The target was aminoglycoside N(6')-acetyltransferase type 1 from Bacillota.

Target sequence: MNIRQATEADVLEVARLALMLWPEHSMHAIALEIYETINSKQGAFFLAYDEEVKEAVGFSQVSLRNDYVEGTKNTPVGYLEGLFVLEGYRLRGIGQELLRQCEDWARAHECEEFASDCELSNVESLNFHSRVGFKEANRIICFTKSLVE

Starting nanobody, numbered sequentially along the chain: QVQLQESGGGLVQAGGSLRLSCAASERLSRFLAMGWFRQGPGKEREFAAAIDLYEDSTYYADSVKGRFTISRDNDKNTVYLQMNSLKPDDTAVYYCAAGVLFSKDLSEWQRLVNYWGQGTQVTVSS

All structures and outcomes here came from computational prediction, and none was measured.

The first candidate carried D52T/L101V/F102L/Y115F. In the starting nanobody, D52 in CDR2 hydrogen-bonded to the target's H28. In CDR3, L101 lay against the target's A31, L32 and Y35, F102 rested on H28, and Y115 had no lasting contact. The candidate ranked far lower than the start and could not be placed reliably on the target. Shrinking several contact residues at once may have removed too much support, but no single mutation could be blamed.

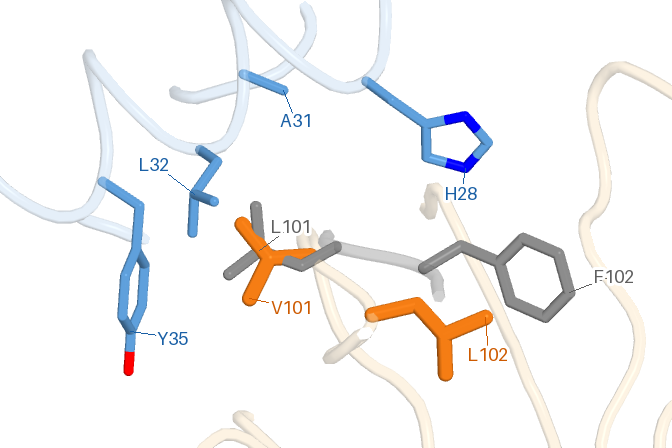
Binder mutations L101V/F102L beside target H28, A31, L32 and Y35, with old side chains gray, new ones orange and target residues blue. The close-ups each come from a single predicted structure, whose polar contacts are dashed; some don't hold up in repeat predictions, and the text doesn't count them.

R30K changed a CDR1 arginine that leaned on the target's A9 and hydrogen-bonded to its backbone. The modelled interface improved, and this candidate became the template, the design on which further mutations were made. K30 formed salt bridges with the target's D10 and E13, while binder V100 gained contact with target L12. The lysine's flexible, positively charged tip probably suited this acidic stretch.

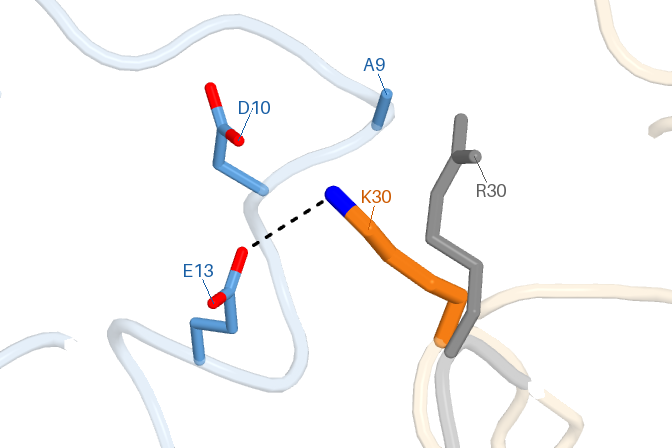
R30K in the binder, with target A9, D10 and E13.

R111K altered a CDR3 residue with no persistent contact with the target. It was predicted to be tolerated, with no clear gain, and the template was kept. The lysine also stayed clear of the target, so exchanging one positive side chain for another presumably mattered little.

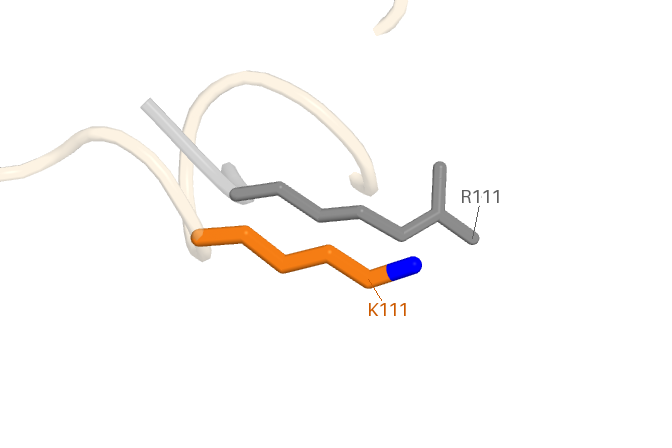
R111K in the binder, with no target residue near enough to be drawn.

F31W/Y54F/V100R/L101Y spanned all three loops. Binder F31 had grazed target L12 and Y54 had rested on M27, while V100 met V11, L12 and Y35, and L101 covered A31, L32 and Y35. The combination was computed to be strongly unfavorable, and no dependable binding arrangement emerged. A charge at 100 and a bulky ring at 101 may both have fitted poorly on this largely nonpolar surface, although their effects were not separated.

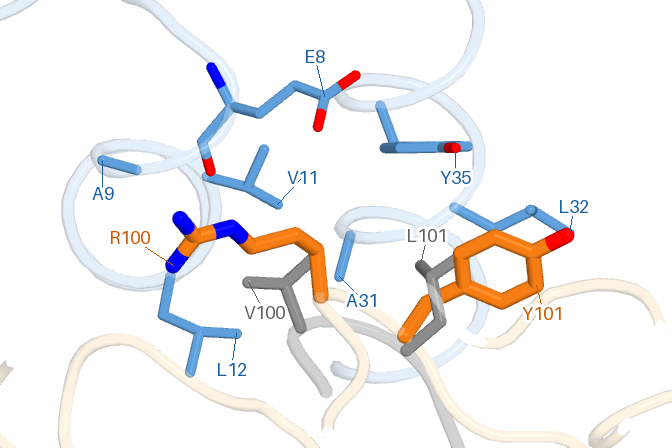
Binder V100R/L101Y near target E8, A9, V11, L12, A31, L32 and Y35.

V100Y put a large aromatic side chain in place of the valine that touched the target's V11, L12 and Y35. The candidate ranked about level with the template, which stayed in place. Y100 lay against target E8 and A9 instead. The ring apparently found room by reaching toward a neighboring surface, trading one set of contacts for another of similar value.

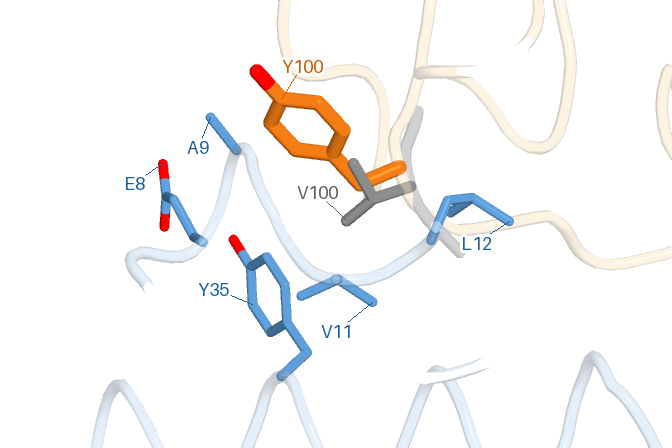
V100Y in the binder, with target E8, A9, V11, L12 and Y35.

Next came R27L/F31I/D52Y/N114S. Three of the original residues made only glancing contacts: binder R27 with target K54, F31 with L12, and N114 with E8 and Y35. The other, D52, held the hydrogen bond to H28. This set was predicted to be severely damaging, and the nanobody's position became uncertain. Replacing a short carboxylate with tyrosine could have broken that bond and crowded the histidine, though the other mutations may have contributed.

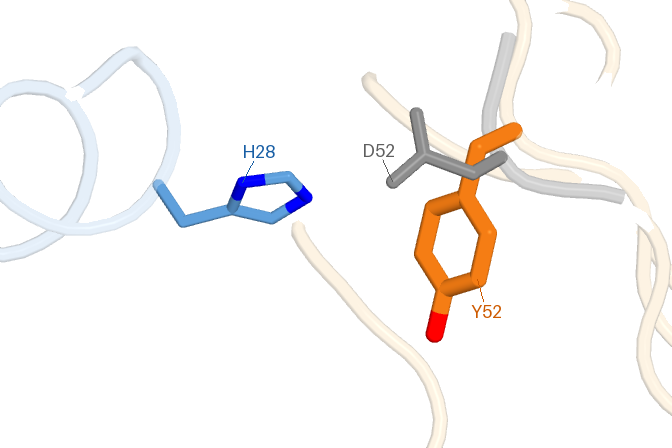
Binder D52Y beside target H28, with the variant overlaid on the template's pose.

In F31D/D52P/V100P/L101F, the binder residues replaced were F31 at the edge of target L12, D52 bonded to H28, and the V100 and L101 pair on the nonpolar patch around Y35. The candidate was expected to be a much weaker binder. Its complex was too uncertain for contacts to be read. Proline restricts the backbone and lacks an amide hydrogen, so introducing it into both CDR2 and CDR3 may have distorted the loops.

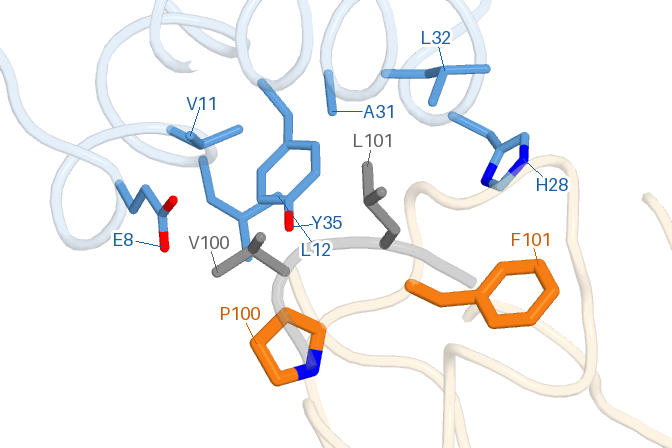
Binder V100P/L101F among target E8, V11, L12, H28, A31, L32 and Y35.

L101M exchanged the leucine seated on the target's A31, L32 and Y35 for another hydrophobic residue of similar size. The modelled interface deteriorated sharply. M101 still reached L32 and Y35 but no longer A31, and the adjacent binder V100 lost its hold on target L12 and Y35. Hydrophobicity alone was evidently insufficient. Leucine's branched end probably fitted this surface, and positioned the loop, in a way that the linear methionine could not.

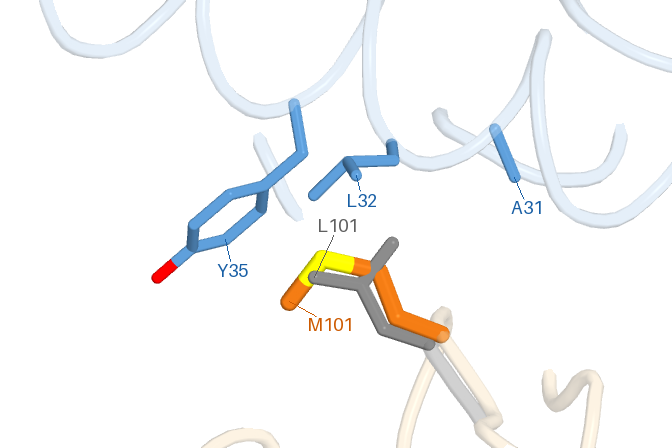
L101M in the binder, with target A31, L32 and Y35.

F102W enlarged the CDR3 ring that rested on the target's H28. This candidate ranked lower than the template. W102 kept the histidine contact, but binder V100 came away from target V11 and L12. The larger ring may have shifted the loop, so that the cost appeared two residues from the mutation.

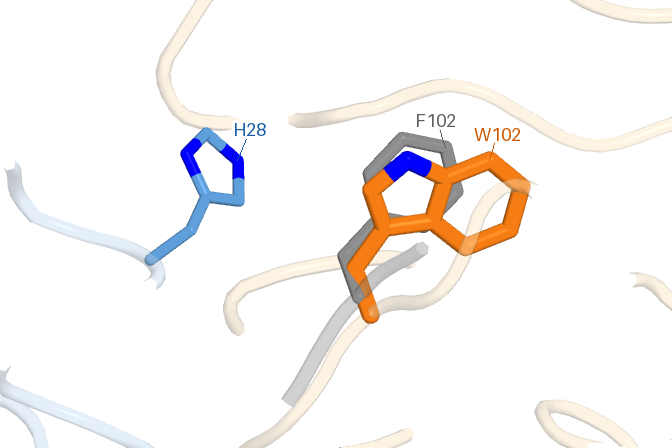
F102W in the binder, next to target H28.

V100K introduced a positive charge where valine had met the target's V11, L12 and Y35. It was computed to be highly unfavorable, leaving no trustworthy placement of the nanobody. Since the bulkier tyrosine had been tolerated, size was an unlikely explanation. More plausibly, the charged amine was costly to bury against nonpolar side chains, even with the target's E8 nearby.

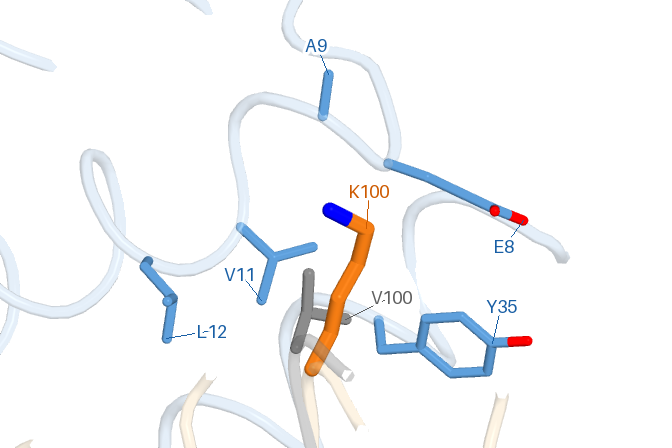
V100K in the binder, with target E8, A9, V11, L12 and Y35.

R27F/L32I/V100I/N114D changed two binder residues at the margin, R27 near target K54 and N114 near E8 and Y35. It also changed two more central ones, binder L32 on target L12 and H28, and V100 on V11, L12 and Y35. The candidate fell far below the template in rank, with no well-defined complex. Altered branching at 32, or a new negative charge near E8, could have been responsible, but the cause remained unresolved.

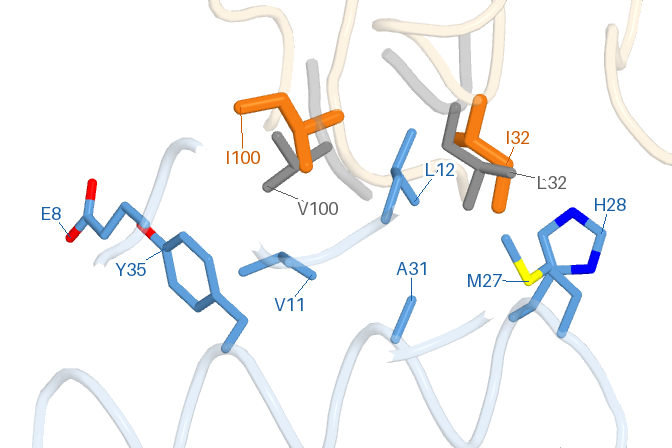
Binder L32I/V100I with target E8, V11, L12, M27, H28, A31 and Y35.

E55T shortened and neutralized a CDR2 side chain that lay against the target's H28. The mutation was predicted to be tolerated, bringing no clear change, and was not carried forward. T55 only brushed the histidine, which suggested that neither the glutamate's charge nor its full reach was essential.

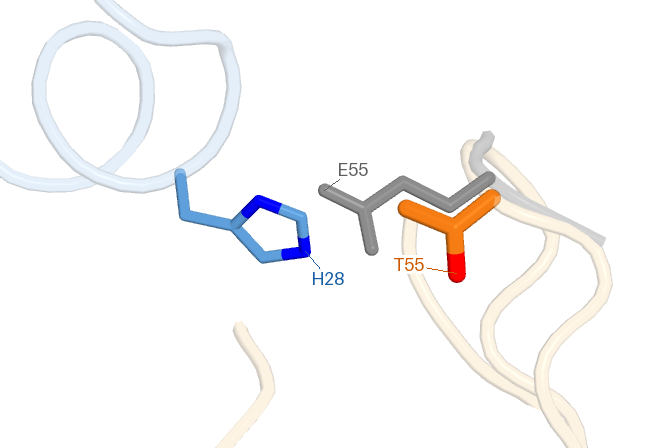
E55T in the binder, beside target H28.

K30Y/F31D/D52A/L101F replaced the binder lysine paired with target D10 and E13, the phenylalanine skimming L12, the aspartate bonded to H28, and the leucine on A31, L32 and Y35. The result was expected to be a far weaker binder, and its orientation on the target was unresolved. Y30 could not form salt bridges and A52 had no side-chain hydrogen-bonding group, so polar anchors in two loops were probably lost together, alongside a change of shape at 101.

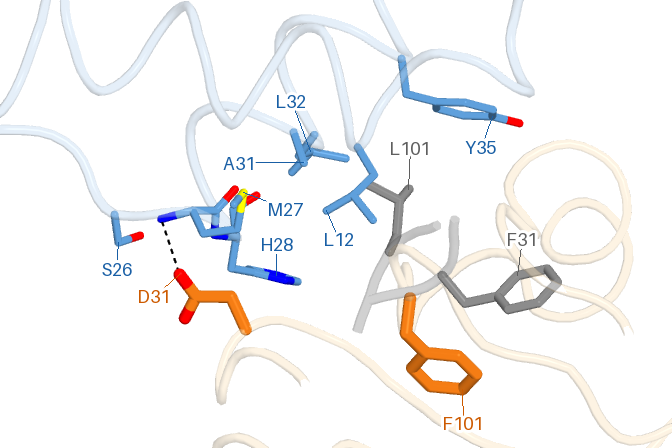
Binder F31D/L101F with target L12, S26, M27, H28, A31, L32 and Y35.

S29T/K30R/A33G/V100I combined three CDR1 mutations with one in CDR3. Binder S29 had made a backbone hydrogen bond to target R16, K30 had paired with D10 and E13, A33 had no regular contact, and V100 had touched V11, L12 and Y35. This candidate ranked higher and became the template.

T29 kept the bond to R16, the restored R30 returned to A9 without the salt bridges, and G33 stayed off the target. I100 contacted E8, V11 and Y35. Elsewhere, binder L32 gained target M27, and N114 hydrogen-bonded to Y35. The slightly larger isoleucine and more flexible glycine may have let the loops settle more closely, but the gain belonged to the set as a whole.

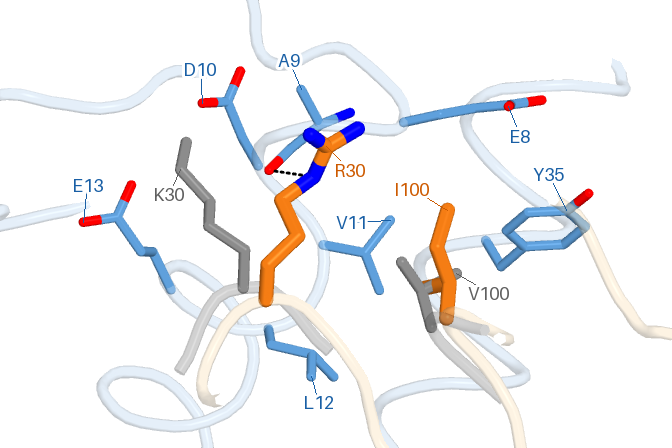
Binder K30R/V100I with target E8, A9, D10, V11, L12, E13 and Y35.

T29S/E55G/I100V/Q110E reversed two of those mutations and added two others. In the template, T29 bonded to target R16, E55 lay on H28, I100 met E8, V11 and Y35, and Q110 had no stable contact. The combination was computed to be unfavorable. S29 now only skimmed L12 and R16, G55 lost H28, and V100 kept V11 and Y35 but not E8. E110 remained away from the target. Several small losses probably added up, though their shares were unknown.

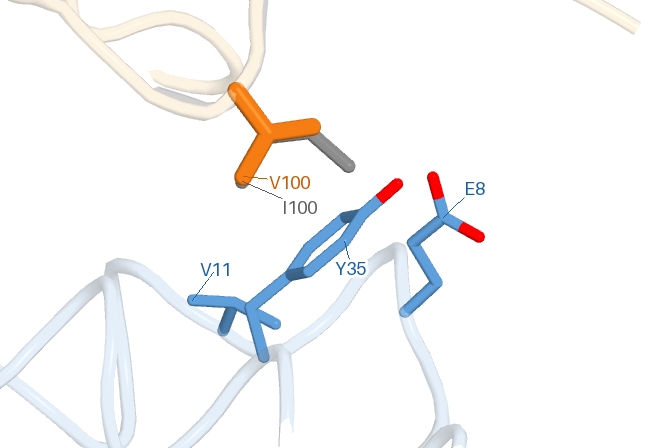
I100V in the binder, with target E8, V11 and Y35.

R30Y/Y54I/E55Y/L101V altered binder R30 on target A9, Y54 on M27 and H28, E55 on H28, and L101 on A31, L32 and Y35. The modelled interface deteriorated badly, to the point that no contacts could be assigned with confidence. Given the sensitivity of position 101 to methionine, the shorter valine was a plausible contributor, as was reshaping CDR2 around the histidine.

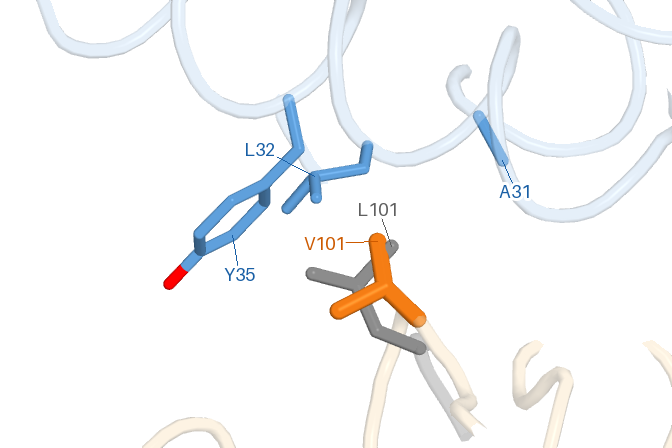
L101V in the binder, with target A31, L32 and Y35.

Y54W widened the CDR2 ring lying against the target's M27 and H28. It ranked about the same as the template, which was retained. W54 kept those contacts and extended to R16 and L19. There seemed to be room for a larger ring, but the contacts did not explain why the extra coverage brought no benefit.

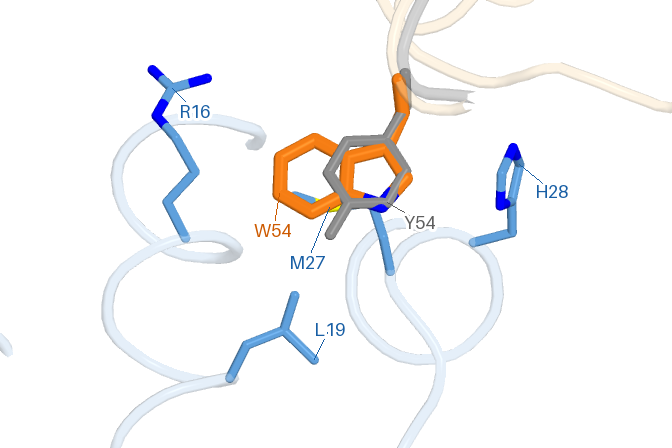
Y54W in the binder, with target R16, L19, M27 and H28.

The best design overall differed from the start by S29T/A33G/V100I, position 30 having returned to arginine. It ranked far higher than the starting nanobody, and its interface was predicted with confidence.

Final sequence: QVQLQESGGGLVQAGGSLRLSCAASERLTRFLGMGWFRQGPGKEREFAAAIDLYEDSTYYADSVKGRFTISRDNDKNTVYLQMNSLKPDDTAVYYCAAGILFSKDLSEWQRLVNYWGQGTQVTVSS

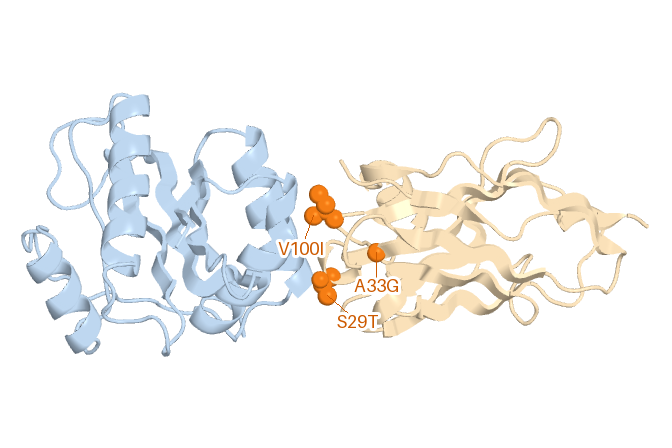
The whole final complex, with the target pale blue, the binder pale orange and side chains that differ from the start as orange spheres.

The predictions favored a binder that covered the target's helical face with closely fitted nonpolar side chains. Leucine was preferred at binder position 101, against target A31, L32 and Y35, where even methionine was costly. Position 100, near target V11 and Y35, suited an uncharged residue: isoleucine in the best design, with valine and tyrosine also workable. Binder N114 added a hydrogen bond to Y35.

Around the target's M27 and H28, the favored arrangement had leucine at binder position 32, an aromatic ring at 54 and aspartate at 52 as a hydrogen-bond partner. Every candidate that replaced D52 ranked far lower, though always with other mutations present. Position 55 accepted threonine as well as glutamate. In CDR1, the best models kept a backbone bond from position 29 to target R16 and a positive residue at 30, near A9, D10 and E13.

The predictions argued against a positive charge at 100, a change of shape at 101, a larger ring at 102, and replacing several of the main contact residues at once.